The target was ClpS, the adapter protein of the ATP-dependent Clp protease, from an unclassified Picosynechococcus. The site was a mostly helical patch of its surface, and the binder was a 124-residue nanobody (VHH). Every structure and outcome here is a computed prediction about the binding interface, and none was measured.

Target sequence: MSTGVIEKRSAATVRKPAPRYRVLLHNDDFNPMEHVVQTLIQTVAGLTQPQAVSIMMEAHTNGLALVITCVQEHAEFYCETLKSHGLSSTIEPDD

Starting nanobody: QVQLVESGGGLVQPGGSLRLSCAASGFTLSDYVDGWFRQDPGKEREFVAALSSDSRDTAYADSVKGRFTISRDNAKNTLYLQMNNPKPEDTAVYYCARIQFPTGGGPIRLTFYWGQGTQVTVSS

Predicted structure:
């Protein structure tokens, strides 16, 4: 038995995706490779050991490495946390 | 007593394929990352690929994604790099490495162990 339920189409929020930001790690000559890798793993949710090694080495080799792309609030948290451990980090919009 | 020995380097034509091998011996720790790196004369050594000890996680340099594949045969303790569609810019000395993560409750101290390298030349 079907009921005569009138389903109003809710104004489903079709929002633009939240702006994304790139978290960058910059080279520094002061932190041991071990500290960089450990800090990345402990700070960035879901970052694997191979990814942390890759990021550390790319920053060393090229001066700059992408850590993660995420929403602004997370990017700010990651950047500030990396800096609180003595690493050099910035964020920028992911255009 | 630990040792990493690369083999399989040589000359390859663009668009061909080559497989590098790295036999590991003497290692006793179970928490590590295996990797391939490469270096041109006068330049810094650069990252190519890495593989976790449980083989679940990989990472690749952007310049090789989709062309190179890292793998390991645990029974033979041998790491591989399958190089498909190589380009002249892939010409380098390739090094395998094992990065050991010490177990236990002490401070984390990573140790990098390197092979002696194998030359790969991609003809132009």
């Amino acid at each position: 038995m079907s009921t005569g339920v009138i389903e109003k189409r809710s104004a489903a929020t079709v929002r633009k995706p939240a702006p994304r930001y790139r978290v960058l790690l910059h080279n520094d000559d002061f932190n041991p490779m071990e500290h960089v890798v450990q800090t990345l793993i402990q700070t960035v949710a879901g970052l694997t050991q191979p990814q942390a090694v890759s990021i550390m080495m790319e920053a060393h080799t090229n001066g700059l490495a992408l850590v993660i792309t995420c929403v602004q609030e997370h990017a700010e948290f990651y950047c500030e946390t990396l800096k609180s451990h003595g690493l050099s980090s910035t964020i920028e919009p992911d255009d | 007593q630990v040792q990493l020995v690369e083999s399989g380097g040589g000359l390859v034509q663009p668009g061909g394929s080559l497989r590098l091998s790295c036999a590991a011996s003497g290692f006793t720790l179970s928490d590590y990352v295996d990797g391939w790196f490469r270096q041109d004369p006068g330049k810094e050594r650069e990252f190519v690929a890495a593989l976790s000890s449980d083989s679940r996680d990989t990472a690749y340099a952007d310049s090789v994604k989709g062309r190179f594949t890292i793998s390991r045969d645990n029974a033979k303790n041998t790491l591989y790099l399958q190089m498909n569609n190589p380009k002249p810019e892939d010409t380098a000395v390739y090094y395998c490495a094992r990065i050991q993560f010490p177990t236990g409750g002490g401070p984390i101290r990573l140790t990098f162990y390197w092979g002696q390298g194998t030359q790969v030349t991609v003809s132009s």

Numbering is sequential along each chain rather than by an antibody scheme, and all mutations were in the nanobody. At the start, its CDR1 and CDR2 gathered around the target's Pro50, its framework lay against the target's Ser54, Met57 and Thr61, and its CDR3 reached the target's Met33, Glu34, Val37, Gln38 and Gln49. A script chose the mutations, and each trial was built on and compared with the incumbent, meaning the best design so far.

Trial 1 combined D31G and A59F, for which the model expected binding to fall sharply. In CDR1, Asp31 had only grazed the target's Gln49, while CDR2's Ala59 had rested against the target's Pro50. The variant could not be placed reliably, so there were no new contacts to read. A phenyl ring may have been too large for the alanine's spot, though the glycine could also have loosened CDR1.

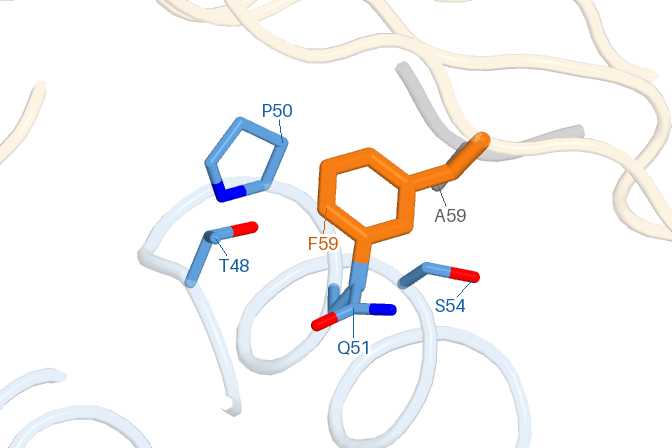
A59F near the target's Thr48, Pro50, Gln51 and Ser54, with the old side chain gray, the new one orange and target residues blue, as in all the close-ups. These views use one predicted model apiece and draw its polar contacts as dashes; the text counts only contacts that most of the models share.

In trial 2, the model suggested that D57F, I108L and L110I left affinity far lower than before. The nanobody took a different pose. In CDR2, Asp57 had touched the target's Thr48 and Pro50, whereas phenylalanine met Pro50, Gln51 and Ser54. In CDR3, position 108 moved from the target's Gln38 to Glu34 and Val37. Position 110 kept those two target residues, adding Met33 and a backbone hydrogen bond to Glu34. The new contacts evidently did not make up for the old arrangement.

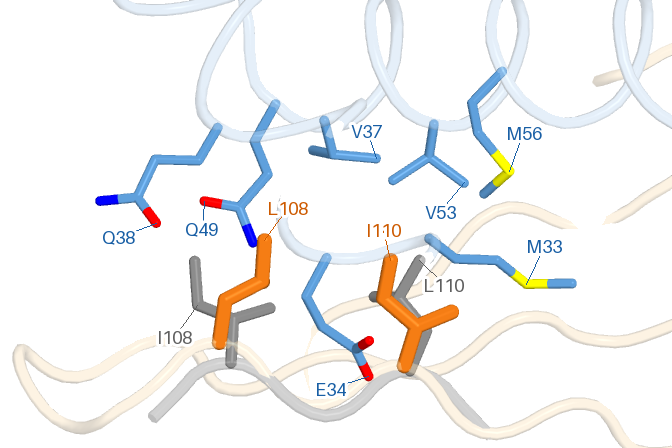
L110I and I108L near the target's Met33, Glu34, Val37 and Gln38, with the old binder overlaid on the new pose.

The D31T, D57H and I99K variant of trial 3 was predicted to bind much worse. No dependable pose emerged. The histidine replaced the aspartate beside the target's Thr48 and Pro50, and the threonine replaced a marginal contact with its Gln49. CDR3's Ile99 had just reached the target's Val53, and a charged lysine plausibly made a poor neighbor for that greasy side chain.

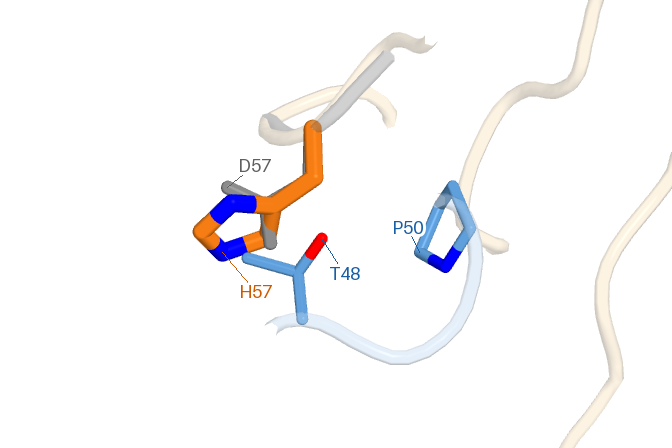
D57H near the target's Thr48 and Pro50, with the variant overlaid on the earlier pose.

What was modeled in trial 4 was P107L, I108L and R109S, all in CDR3, and the set appeared to enhance binding. Position 107 had no stable contact before or after. Position 108 lost its contact with the target's Gln38, and position 109 traded a faint touch on the target's Glu34 for one on Gln38. These contacts did not explain the gain, although removing a proline may have let the loop settle differently. This variant became the incumbent, carrying all three mutations forward.

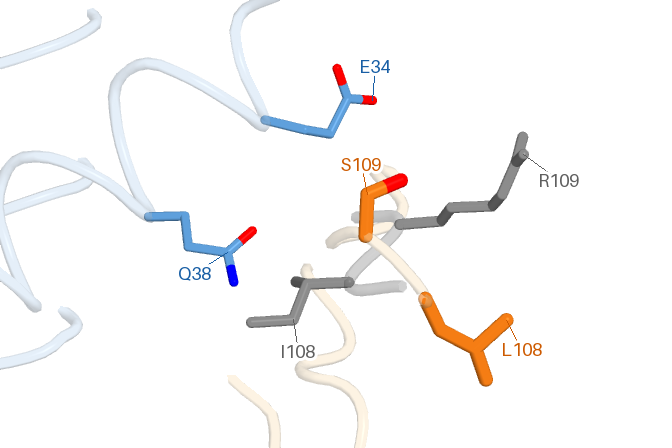
I108L and R109S near the target's Glu34 and Gln38.

What V33K, T58N and T111L did to predicted binding in trial 5 was reduce it greatly. The model found no convincing placement. CDR1's Val33 had nestled against the target's Gln49 and Pro50, while the two threonines had only skimmed the target, at Pro50 and Glu34 respectively. A long, charged lysine in the valine's place was the likeliest problem, but it was not tested alone.

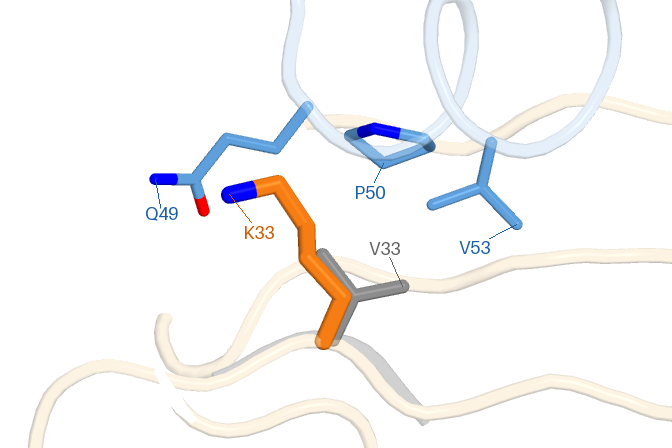
V33K near the target's Gln49, Pro50 and Val53, with the variant overlaid on the earlier pose.

For Q100N and P102R in trial 6, the model expected binding to rise. Neither CDR3 position held a lasting contact before or after, but other residues responded. The nanobody's Ile99 and Phe101 both gained contact with the target's Val53, and framework Glu44 met the target's His60, while the nanobody's Phe112 let go of the target's Met56. The mutations flanked Phe101, so they may have reshaped the loop to seat its hydrophobic side chains better. Both were kept in the new incumbent.

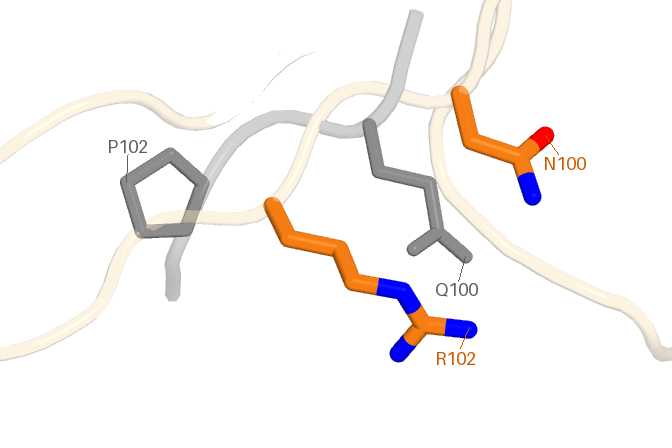
Q100N and P102R, with no target residue close enough to be drawn.

In trial 7, the model suggested that D31T and S52D left affinity lower than before. In the incumbent, the nanobody's Asp31 now hydrogen-bonded to the target's Gln49, and threonine kept only a glancing contact. CDR2's position 52 still lay against the target's Pro50, but now with a carboxylate, to which proline can donate no hydrogen bond. Either change could have accounted for the loss.

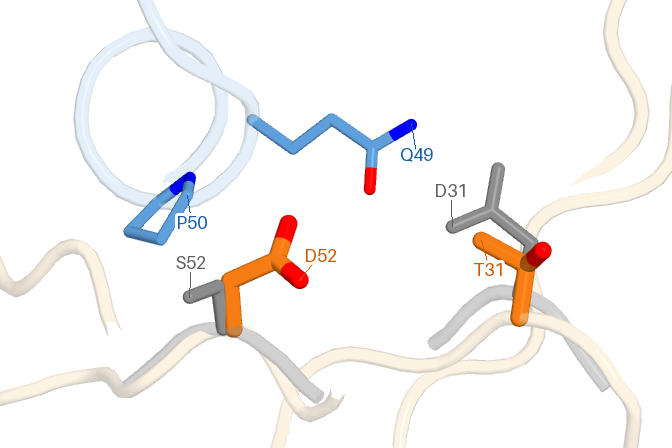
S52D and D31T near the target's Gln49 and Pro50.

Trial 8's F101R and L108F variant was predicted to bind far worse. The nanobody's Phe101 had spanned the target's Val37, Gln49 and Val53, whereas arginine hardly reached Gln49. The incumbent's Leu108 had by now settled against the target's Val37 and Gln38, with a backbone hydrogen bond to Gln38, and phenylalanine kept only the Gln38 interactions. The pose shifted, and the nanobody's Gly106 lost its own backbone bond to that glutamine. Uncovering the target's two valines probably cost a good deal.

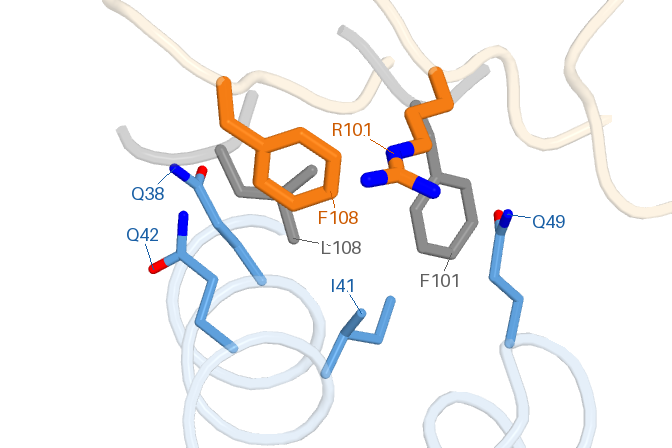
L108F and F101R near the target's Gln38, Ile41, Gln42 and Gln49, with the old binder overlaid on the new pose.

Trial 9 modeled V33L and L110W, which appeared to impair binding severely. Leucine at 33 kept the target's Pro50 but exchanged Gln49 for Val53. Tryptophan at 110 kept the target's Glu34 and Val37 and also reached Val53. Meanwhile the nanobody's Ile99 lost that valine, its Ser52 lost the target's Pro50, and its Asp31 lost the bond to Gln49. The larger side chains seemed to crowd out their neighbors.

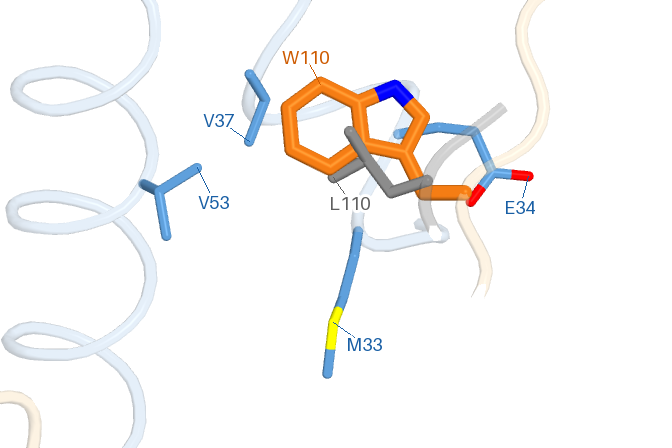
L110W near the target's Met33, Glu34, Val37 and Val53.

In trial 10, the computed effect of F101L and F112K was to reduce binding heavily. Leucine at 101 retained the target's Val37 and Gln49 but not Val53. CDR3's Phe112 had leaned on the target's Met33, a good partner for an aromatic ring, and lysine found no stable contact. The pose moved, and the nanobody's Glu44, Gly106 and Leu108 lost contacts too, suggesting that the rings had helped position the whole binder.

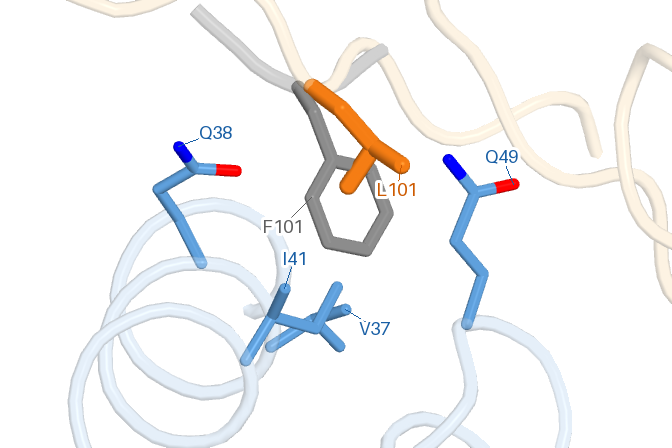
F101L near the target's Val37, Gln38, Ile41 and Gln49, with the old binder overlaid on the new pose.

For trial 11's A59P, G106T and L107I, the model expected binding to drop steeply. Proline at 59 kept the target's Pro50 but swapped Gln51 for Ser54, and position 107 remained marginal. Threonine at 106 lost the backbone bond to the target's Gln38, perhaps because it required a conformation that suits glycine. The nanobody's Phe101 also slipped off the target's Val53, and a new hydrogen bond from its Asp57 to the target's Thr48 did not compensate.

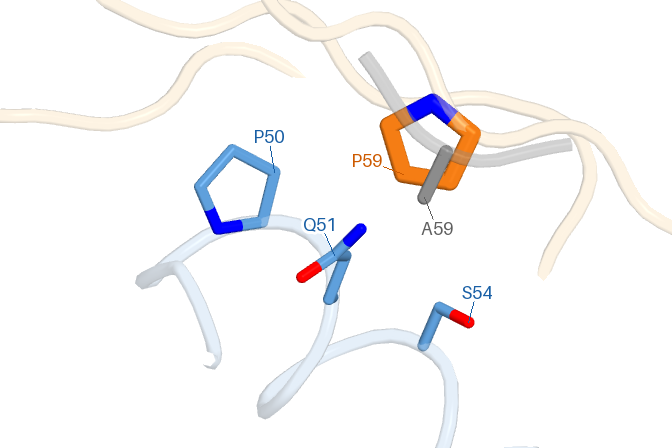
A59P near the target's Pro50, Gln51 and Ser54.

The model suggested that V33G and A59R, in trial 12, left affinity much lower. No trustworthy pose was found. Both original side chains had bordered the target's Pro50. Glycine removed one of these nonpolar surfaces and arginine replaced the other with bulk and charge, so both may have spoiled the fit around the proline.

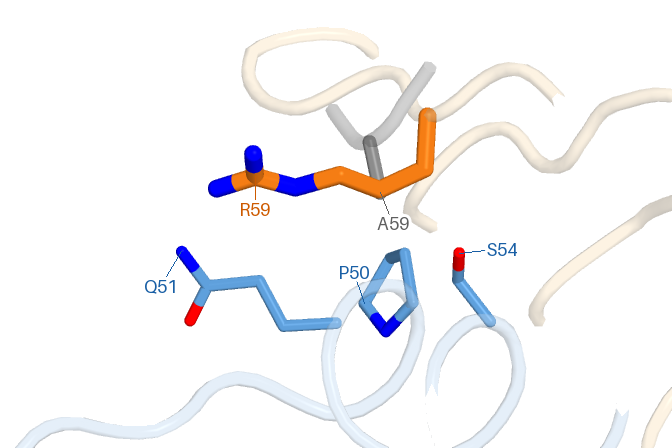
A59R near the target's Pro50, Gln51 and Ser54.

The T58W and F101Q variant of trial 13 was predicted to bind a great deal worse. CDR2's position 58 stayed at the fringe of the interface. Glutamine at 101 hydrogen-bonded to the target's Gln49 but gave up Val37 and Val53. The nanobody's Ile99, Gly106 and Leu108 also lost contacts, although its Phe47 and Phe112 gained some. A polar bond seemed a poor substitute for the ring's hydrophobic coverage.

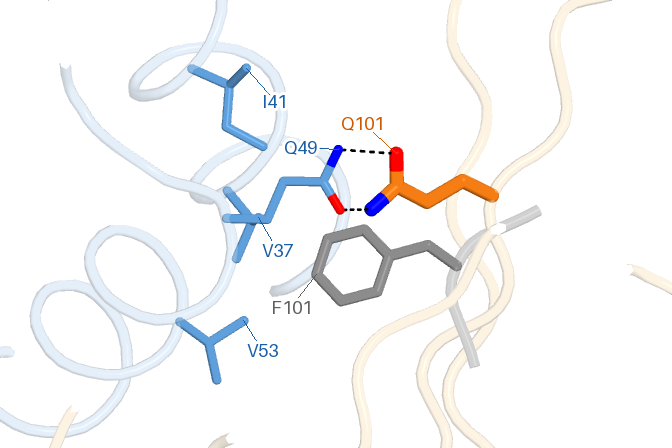
F101Q near the target's Val37, Ile41, Gln49 and Val53.

Modeled in trial 14 were Y32S, F101L and S109N, which appeared to weaken binding greatly. Positions 32 and 109 lost their light touches on the target's Gln49 and Glu34, respectively. Leucine at 101 this time held only the target's Gln49, and the hydrogen bonds from the nanobody's Asp31 and Gly106 disappeared, as did Ile99's contact. As in trial 10, leucine did not reach the target's Val53, suggesting that hydrophobicity without the ring's size was not enough.

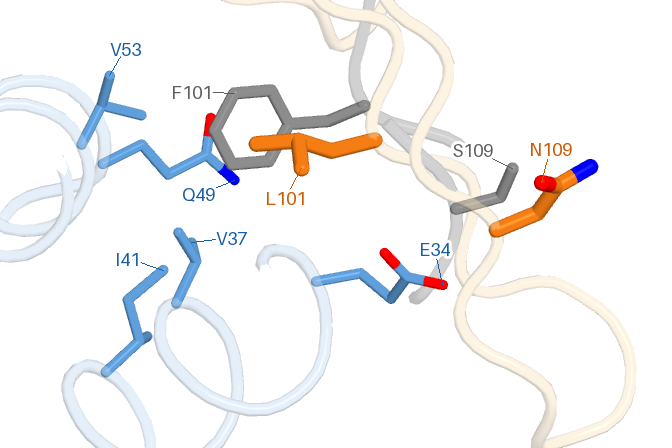
F101L and S109N near the target's Glu34, Val37, Ile41, Gln49 and Val53.

What L107I and L108V did in trial 15 was cut predicted binding sharply. Position 107 lost its slight contact with the target's Gln38. The shorter valine at 108 still touched that glutamine but no longer reached the target's Val37, and the backbone bonds from both 106 and 108 vanished. Adjacent beta-branched residues may have pulled this stretch out of its hydrogen-bonding shape.

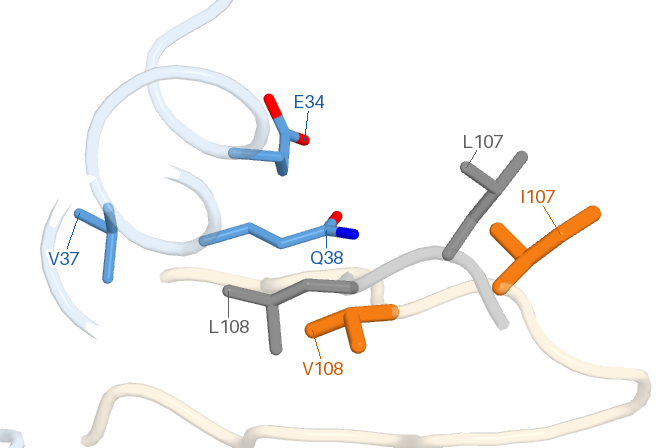
L108V and L107I near the target's Glu34, Val37 and Gln38.

For S109R and F112M in trial 16, the model expected a large fall in binding. Arginine at 109 only brushed the target's Glu34, as serine had. Methionine at 112 kept the contact with the target's Met33, which the nanobody's Leu110 now joined. The contacts offered no clear explanation.

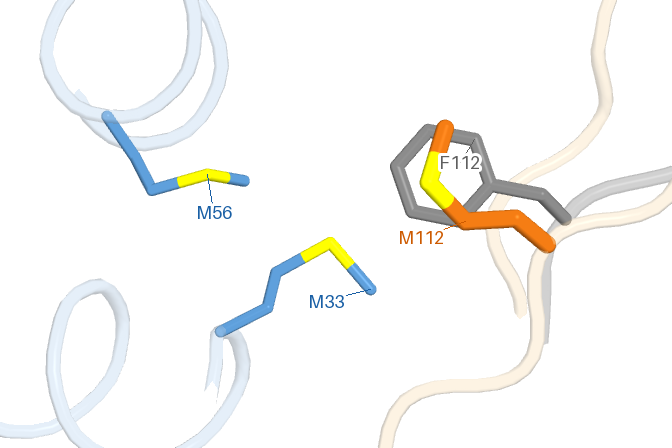
F112M near the target's Met33 and Met56.

In trial 17, the model suggested that D57Y, A59Q and F112Y left affinity far below the incumbent's. Tyrosine at 112 stayed with the target's Met33, but both CDR2 positions left its Pro50. Tyrosine at 57 went to the target's Gln51 and Ser54, and glutamine at 59 hydrogen-bonded to its Glu58. The pose shifted, adding framework contacts but breaking the hydrogen bonds from the nanobody's Asp31 and Glu44. The bulkier CDR2 may have pushed the binder off its seat.

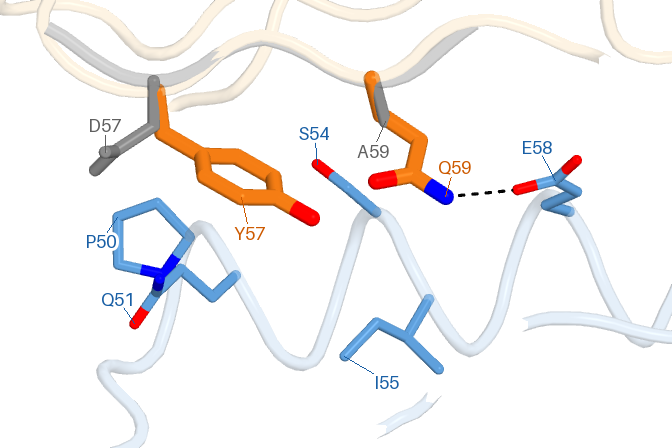
A59Q and D57Y near the target's Pro50, Gln51, Ser54 and Glu58, with the old binder overlaid on the new pose.

Trial 18's L51Y and F101G variant was predicted to bind far worse. It could not be positioned with any certainty. CDR2's Leu51 had scarcely met the target's Pro50, whereas glycine at 101 removed the entire side chain covering the target's Val37 and Val53. That seemed the likelier cause, though the tyrosine could have disturbed CDR2.

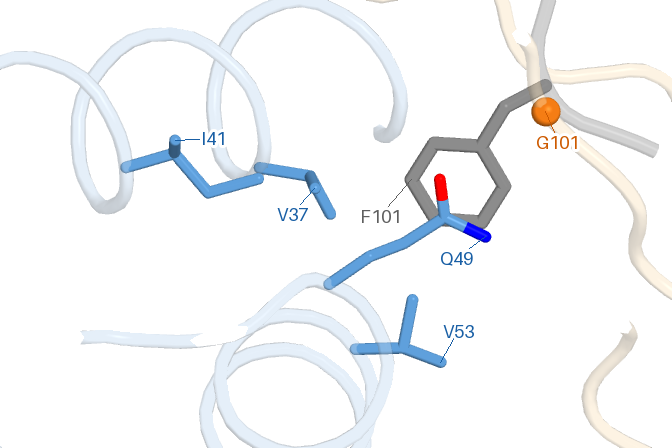
F101G near the target's Val37, Ile41, Gln49 and Val53.

The best design overall was therefore the incumbent from trial 6, carrying Q100N, P102R, P107L, I108L and R109S. It was predicted to bind far better than the starting nanobody, with a confidently modeled interface.

Final nanobody: QVQLVESGGGLVQPGGSLRLSCAASGFTLSDYVDGWFRQDPGKEREFVAALSSDSRDTAYADSVKGRFTISRDNAKNTLYLQMNNPKPEDTAVYYCARINFRTGGGLLSLTFYWGQGTQVTVSS

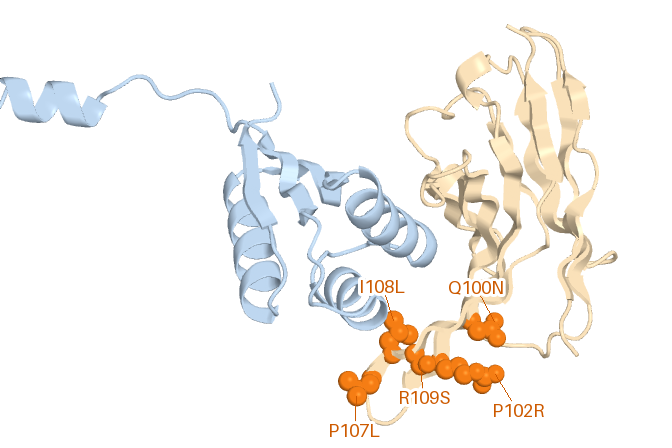
The whole final complex, with the target pale blue, the binder pale orange and the side chains that differ from the start as orange spheres.

No trial changed just one residue, so these preferences are inferences. The predictions favored hydrophobic CDR3 coverage of the target's Val37 and Val53, centered on the nanobody's Phe101 and supported by Ile99, Leu108 and Leu110, with its Phe112 against the target's Met33. Around the target's Pro50, they favored compact binder residues: Val33, Ala50, Ser52, Asp57 and Ala59. The favored polar contacts were the binder's Asp31 to the target's Gln49, its Glu44 to His60, and the backbones of its Gly106 and Leu108 to Gln38. Framework Phe37 and Phe47, never varied, covered the target's Met57, Ser54 and Glu58.

The predictions disfavored added bulk or charge around the target's Pro50, smaller or polar replacements for the binder's Phe101, and beta-branched replacements in its 106 to 108 stretch. The gains came from CDR3 changes that mostly lay outside direct contact and left the main hydrophobic anchors in place.